The starting design is an 84-residue minibinder directed at a TPM domain-containing protein from an unclassified Chryseobacterium. It sits with its four β-strands against a target surface made mostly of loops. All structures and binding changes described here come from computational modelling of the interface, and none is measured.

Target sequence: MRFSLILLVFALLACKPASNEAVLPSEFQFEKQIGYVNDFTDILTMEQENKLEKIFSDYDLSSTNELGVLTIDSITPFTDINKFGDAVLNDWRFGKDDKFNGLLIIISPKERQASIRFGSGIQKYISDKEAKTIMDQVLIPEFKNENYYSGVLNAVKVIKQKLDKKTDEL

Starting binder sequence: MSNYVEYLLVLKIDEGDKYEYDEVADVELPKSASDDELFDYFSDVLDELKEDPEYKKYKNLKLYAVKIVEENGVKKRKTLITIE

Structure prediction before any mutation:
Amino acid sequence: MRFSLILLVFALLACKPASNEAVLPSEFQFEKQIGYVNDFTDILTMEQENKLEKIFSDYDLSSTNELGVLTIDSITPFTDINKFGDAVLNDWRFGKDDKFNGLLIIISPKERQASIRFGSGIQKYISDKEAKTIMDQVLIPEFKNENYYSGVLNAVKVIKQKLDKKTDEL
Amino acid sequence: MSNYVEYLLVLKIDEGDKYEYDEVADVELPKSASDDELFDYFSDVLDELKEDPEYKKYKNLKLYAVKIVEENGVKKRKTLITIE
Repeated sequence: MRFSLILLVFALLACKPASNEAVLPSEFQFEKQIGYVNDFTDILTMEQENKLEKIFSDYDLSSTNELGVLTIDSITPFTDINKFGDAVLNDWRFGKDDKFNGLLIIISPKERQASIRFGSGIQKYISDKEAKTIMDQVLIPEFKNENYYSGVLNAVKVIKQKLDKKTDEL
Repeated sequence: MSNYVEYLLVLKIDEGDKYEYDEVADVELPKSASDDELFDYFSDVLDELKEDPEYKKYKNLKLYAVKIVEENGVKKRKTLITIE
């Protein structure tokens, strides 16, 4: 009788999630970033834009985290707003290069779609499930009533609370 | 290090059926400029653009002063001042 030593090798690692890159025309370009607030659909007043810009710039200064908003009429040629938002984060290099701590709220008012996308530096403090909860319970209810500013402001308050609690814990 | 800050001036144009964004200037202003001095400067630029033959035909123009910062050798857009 031969004793087979079954070495339990823990398979290292997760495969990276396969990135399903959209098939893009060679001439495709994303909208250029203007700032933290990128309201290309004019759903915010100038006063609301300026208030959000100050909130985001003050938070960047105090925490290093980069929070922002993008509004856009269409995500074409993308069909998935989550993949569109991830591609925008990458194209803009949103967040600090050494921290990957960018978070972007994407709104397509005409297509009635929204998404919260963020880098790995944010994902350590806010899970994909928590981001979906914020979207479903805070953003989407306000957006259904066209209260875009209030929806963004309320979501940002919750996001900051989650990020600040993790920082305070060490 | 420069005593100046780079701003990209972007004009938002309401064409009726869509918005267009024109990069109209790239300017350097003193780091010592106050917020009020920056606002006055960019307001004067917008007033000039409203009289420019290329732009005076449009009813609604907004000027964005996009601050350009450099991080790890890469230029990024950080702060926005909006003039209407």

Binder Tyr21, Tyr64 and Val66 gather around target Ile34, and Tyr21 also meets target Phe40. Beside this hydrophobic patch, target Asp42 forms salt bridges with binder Lys12 and Lys62 and a hydrogen bond with binder Tyr19, while binder Glu23 pairs with target Lys32. On the binder's fourth strand, Lys76 reaches the target loop spanning Arg93 to Asp97, and Lys78 pairs with target Glu66.

Trial 1 combines p.Lys62Glu, p.Val66Ala, p.Glu71Tyr and p.Lys76Arg, with which the binder is predicted to bind much less avidly than the starting design. Beforehand, binder Lys62 pairs with target Asp42, binder Val66 touches target Ile34, binder Glu71 rests on target Lys96, and binder Lys76 bonds to target Asp97 and the backbone of Arg93 and Gly95. The variant cannot be placed reliably, but a carboxylate facing Asp42 plausibly turns attraction into repulsion. The starting design remains the current lead.

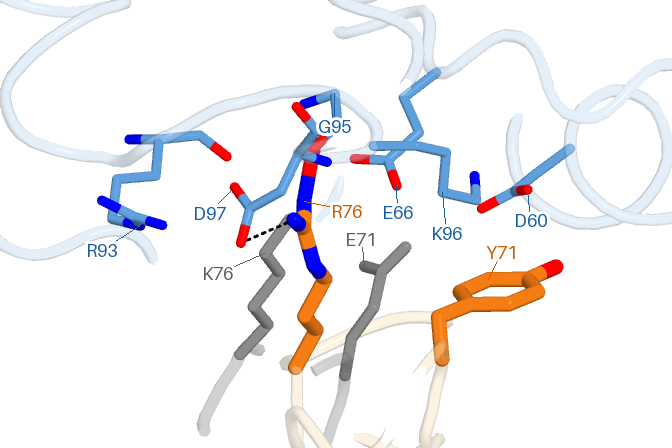
Binder p.Lys76Arg and p.Glu71Tyr near target Arg93, Gly95, Lys96 and Asp97, with old side chains gray, new ones orange and target residues blue. Each close-up shows one of several predicted models, with close polar atoms joined by dashes; only those that persist from model to model count as bonds in the text.

In trial 2, the set p.Lys12His, p.Tyr64Gln, p.Lys76Leu and p.Arg77Lys greatly weakens predicted affinity. No dependable pose emerges, so any explanation rests on the old contacts. Histidine, mostly uncharged, is a poor partner for target Asp42, glutamine offers target Ile34 less hydrophobic surface, and leucine cannot make the polar bonds of binder Lys76. The hydrogen bond from binder Arg77 to the backbone of target Gln33 may also suffer.

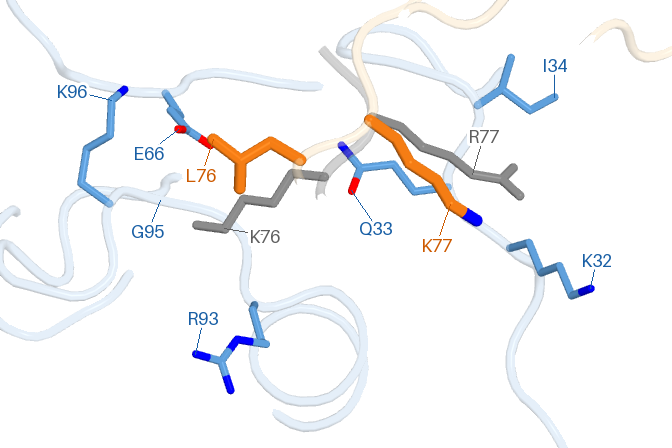
Binder p.Lys76Leu and p.Arg77Lys, laid onto the earlier pose, near target Lys32, Gln33, Arg93 and Gly95.

Following p.Tyr21Asn, p.Glu23Tyr, p.Arg77Gln and p.Leu80Val in trial 3, computed affinity falls sharply relative to the current lead. The new contacts are uncertain. Asparagine probably cannot cover target Ile34 and Phe40 as a ring does, and tyrosine lacks the charge to pair with target Lys32. The other mutations replace binder Arg77, bonded to target Gln33, and binder Leu80, which only grazes target Glu53.

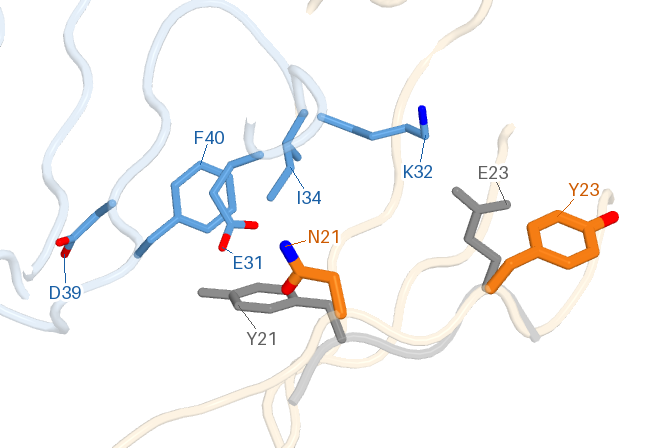
Binder p.Tyr21Asn and p.Glu23Tyr near target Lys32, Ile34 and Phe40.

With p.Glu71Lys and p.Arg77Met, in trial 4, the binder is expected to bind less avidly, and the current lead stands. Binder Glu71 lies near the like charges of target Glu66 and Asp98, but it also touches target Lys96, so reversing its charge may exchange one repulsion for another. A methionine side chain cannot donate arginine's hydrogen bond to target Gln33. The model settles on no pose that could confirm either reading.

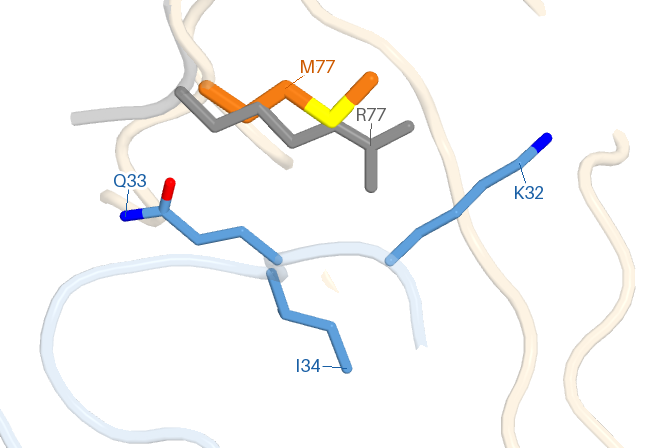
Binder p.Arg77Met, laid onto the earlier pose, beside target Lys32, Gln33 and Ile34.

In trial 5, the pair p.Lys12Arg and p.Thr79Ser improves predicted affinity. Binder Arg12 keeps the salt bridge to target Asp42, though not lysine's hydrogen bond to the backbone of target Asp39. Binder Ser79 rests against target Tyr36, which threonine only brushes, and binder Leu80 gains a backbone hydrogen bond to target Glu53. The smaller serine may let the fourth strand settle closer, although neither mutation is tested alone. Both pass into the current lead.

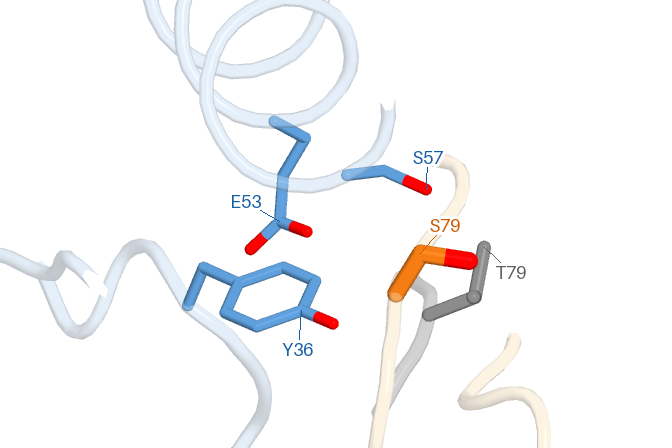
Binder p.Thr79Ser with target Tyr36, Glu53 and Ser57.

Following p.Asp22Leu and p.Leu80Glu in trial 6, modelled affinity rises greatly over that of the current lead. Binder position 22 has no stable target contact before or after. Binder Glu80 keeps leucine's contacts with target Ile34 and Glu53, including the backbone hydrogen bond, and adds target Gly35, despite lying near the negative charges of target Glu49 and Glu53. Elsewhere, binder Asp35 and Lys76 gain salt bridges to target Lys54 and Asp97, respectively, and binder Thr82 meets target Glu49, while binder Lys78 loses a bridge to target Asp60. The benefit may therefore lie in how the whole interface seats. Both mutations are carried forward.

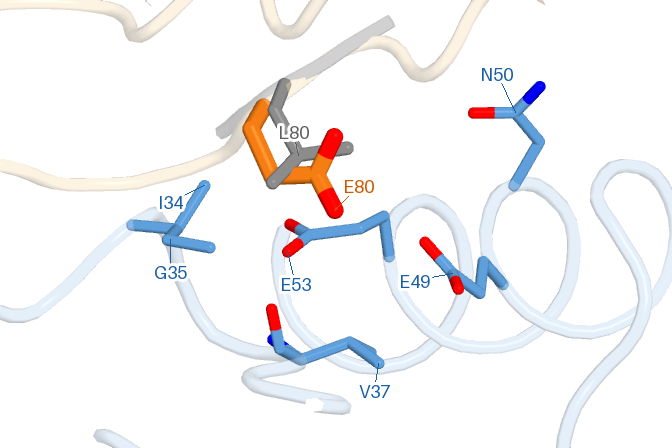
Binder p.Leu80Glu among target Ile34, Gly35, Glu49 and Glu53.

With p.Glu23Ile, p.Glu71Lys, p.Glu80Gln and p.Ile83Met, in trial 7, the binder is predicted to bind far less avidly. Binder Gln80 retains the local packing, sheds the like charge and bonds to the backbone of target Val37, while binder position 83 still only skims target Met46. However, binder Ile23 and Lys71 make no lasting contact, and the salt bridge to target Lys32 disappears. Binder Asp35 and Phe39 also part from target Lys54 and Met46. These losses appear to outweigh the gains, which include a restored bridge from binder Lys78 to target Asp60, and the variant is dropped.

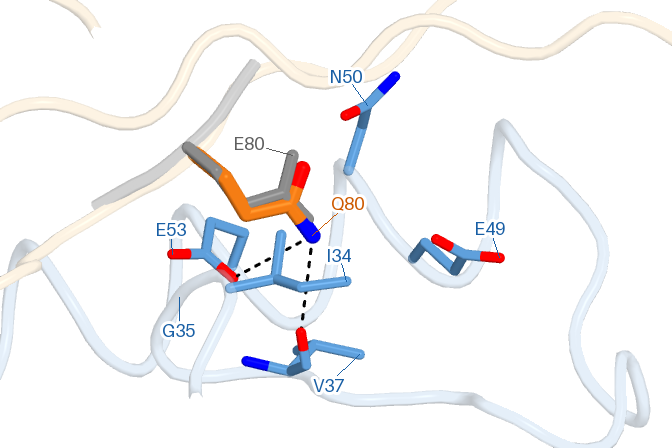
Binder p.Glu80Gln near target Ile34, Val37, Glu49 and Glu53, with the old binder laid onto the new pose.

In trial 8, the pair p.Tyr19Ala and p.Ser79Thr markedly weakens computed affinity. Alanine removes the hydrogen bond from binder Tyr19 to target Asp42. Binder Thr79 touches target Ser57 as well as Tyr36, but neighbouring Lys78 loses its backbone pairing with that tyrosine, and binder Phe39 and Thr82 lose their packing against target Met46 and Glu49. The missing phenol, a fourth strand nudged by the extra methyl group, or both could be responsible.

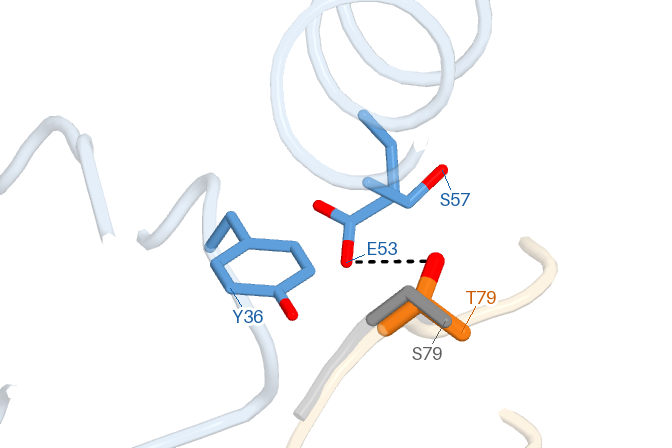
Binder p.Ser79Thr with target Tyr36, Glu53 and Ser57.

Following p.Glu23Lys and p.Lys62Arg in trial 9, predicted affinity drops far below that of the current lead. The first mutation puts a positive charge where binder Glu23 pairs with target Lys32, a likely source of repulsion. The second conserves charge but may disturb the geometry of the bridges from binder Lys62 to target Asp42 and Glu49. The pose is too uncertain to show the new contacts.

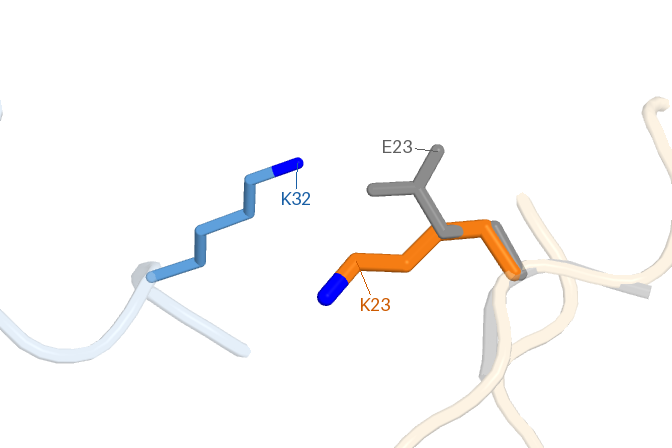
Binder p.Glu23Lys, laid onto the earlier pose, beside target Lys32.

With p.Arg12Tyr and p.Tyr21Gln, in trial 10, the binder is expected to bind much less avidly. The pair removes a positive partner of target Asp42 and the ring that lies against target Ile34 and Phe40. No trustworthy placement results, perhaps because the charged and hydrophobic patches are weakened together.

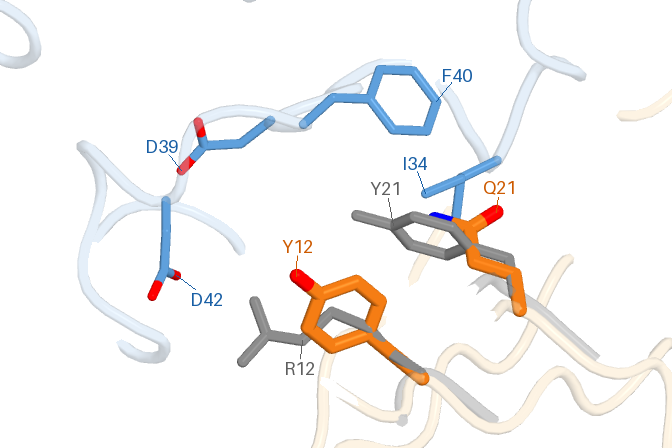
Binder p.Tyr21Gln and p.Arg12Tyr, laid onto the earlier pose, near target Ile34, Phe40 and Asp42.

In trial 11, the pair p.Tyr21Phe and p.Phe39Pro severely weakens modelled affinity, and the binding mode is unresolved. Phenylalanine retains a ring for target Ile34 and Phe40, losing only the hydroxyl. Proline removes the side chain that meets target Met46 and, lacking a backbone NH, may distort the binder's first helix. The result therefore does not establish that the hydroxyl of binder Tyr21 matters.

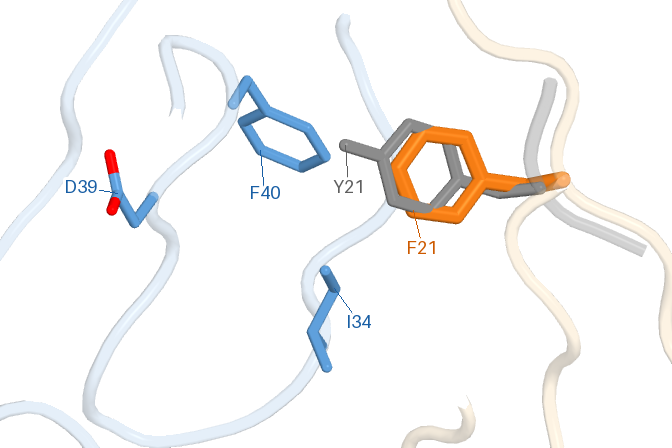
Binder p.Tyr21Phe, laid onto the earlier pose, near target Ile34, Asp39 and Phe40.

Following p.Tyr21Gly and p.Lys62Pro in trial 12, computed affinity decreases steeply, leaving the trial 6 design as the current lead. Glycine has no side chain to cover target Ile34 and Phe40, and proline cannot pair with target Asp42 or Glu49. Both residues also tend to destabilize β-strands, so the fold itself may suffer, although there is no reliable complex to inspect.

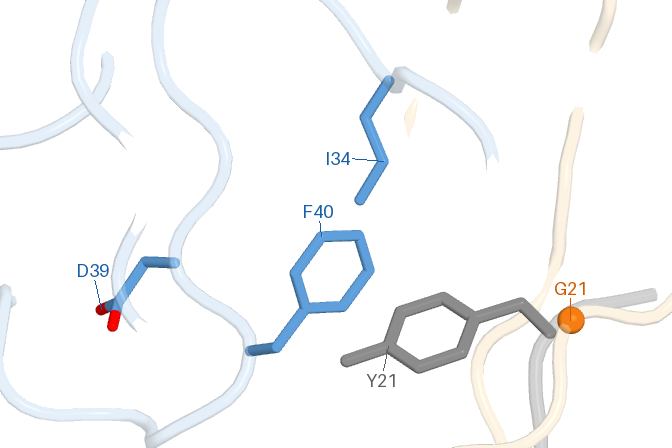
Binder p.Tyr21Gly, laid onto the earlier pose, near target Ile34, Asp39 and Phe40.

With p.Val5Thr, p.Glu20Leu, p.Leu22Asp and p.Glu80Ala, in trial 13, the binder is predicted to bind more avidly. Binder positions 5, 20 and 22 make no persistent target contact in either design. Binder Ala80 packs less widely than glutamate, but it keeps the contact with target Ile34 and the backbone hydrogen bond to target Glu53, without placing a negative charge near that residue or Glu49. Binder Glu71 also gains a hydrogen bond to the backbone of target Asp97, though it nears the like charge of target Asp98. Relief of repulsion at position 80 is a plausible contributor, but it is not isolated. All four mutations enter the current lead.

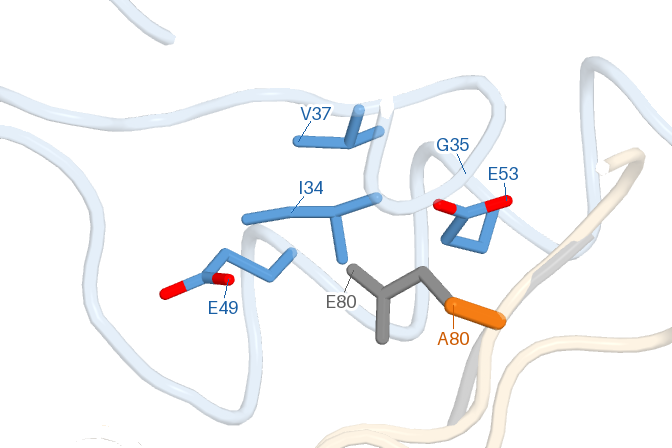
Binder p.Glu80Ala among target Ile34, Gly35, Glu49 and Glu53.

In trial 14, the set p.Tyr21Ser, p.Lys62Ala, p.Ala80Leu and p.Glu84Asp greatly weakens predicted affinity and gives no credible pose. Serine and alanine remove, respectively, the ring against target Ile34 and Phe40 and the charge shared by target Asp42 and Glu49. Aspartate shortens the side chain resting on target Met46. Earlier leads accommodate leucine at binder position 80, so the first two mutations seem the likelier causes.

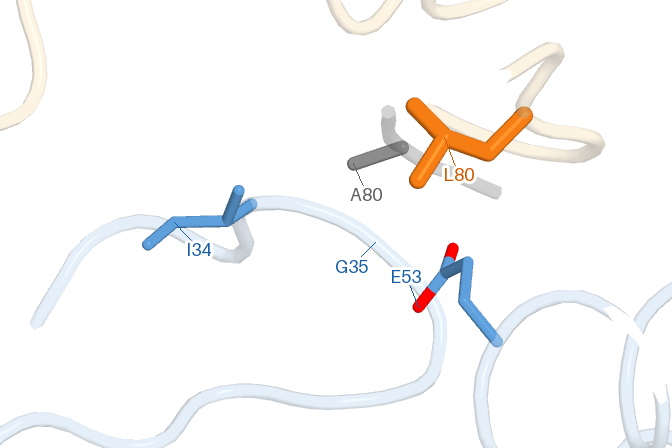
Binder p.Ala80Leu with target Ile34, Gly35 and Glu53.

Following p.Tyr21His, p.Glu71Ile, p.Lys76Glu and p.Arg77Gln in trial 15, modelled affinity falls far short of the current lead's. Binder His21 keeps contact with target Phe40 but not Ile34. Binder Ile71 and Glu76 no longer hold the target loop around Asp97, which may repel the new glutamate, and binder Gln77 keeps only a glancing contact with target Gln33. The binder shifts, losing its salt bridges to target Lys32 and Lys54 and the hydrogen bond from its Asn72 to target Asp97.

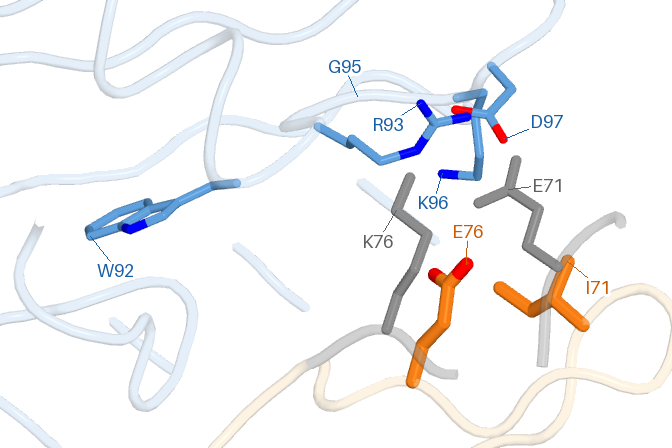
Binder p.Lys76Glu and p.Glu71Ile near target Arg93, Gly95, Lys96 and Asp97.

The best design overall is that of trial 13, which has a confidently modelled interface and is predicted to bind far better than the starting design. It carries p.Val5Thr, p.Lys12Arg, p.Glu20Leu, p.Thr79Ser and p.Leu80Ala, with position 22 back at its original aspartate.

Final binder sequence: MSNYTEYLLVLRIDEGDKYLYDEVADVELPKSASDDELFDYFSDVLDELKEDPEYKKYKNLKLYAVKIVEENGVKKRKSAITIE

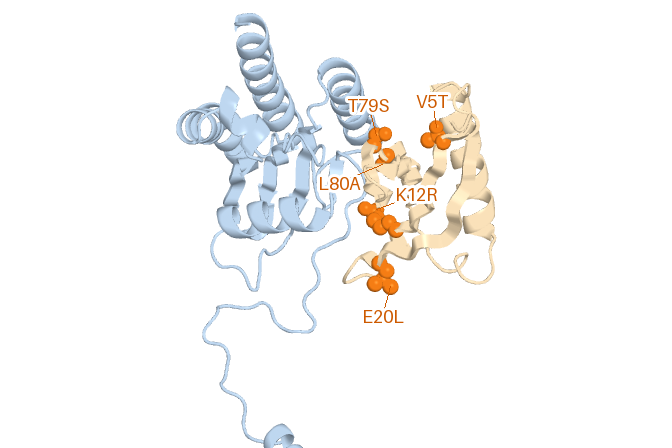
The whole final complex, with the target pale blue, the binder pale orange and side chains that differ from the start as orange spheres.

Because every trial changes several residues, preferences at single positions remain inferences. The predictions favor hydrophobic cover for target Ile34 and Phe40, supplied by binder Tyr21 with Tyr64 and Val66 beside Ile34. Around it they favor complementary polar groups: binder Arg12, Lys62 and the hydrogen-bonding Tyr19 at target Asp42, acidic binder Glu23 and Asp35 at target Lys32 and Lys54, and binder Lys76 at the target's Arg93 to Asp97 loop. They also favor a closely seated fourth strand, with binder Arg77 bonded to target Gln33, binder Lys78 and a small Ser79 against target Tyr36, and a small, neutral Ala80 bonding through its backbone to target Glu53, although glutamate is also accommodated there. Binder Phe39, Thr82 and Glu84 complete the interface at target Met46. The predictions disfavor combinations that replace binder Tyr21, remove or reverse the charges at binder positions 12, 23, 62 and 76, or put proline or glycine into the binder's strands or helix.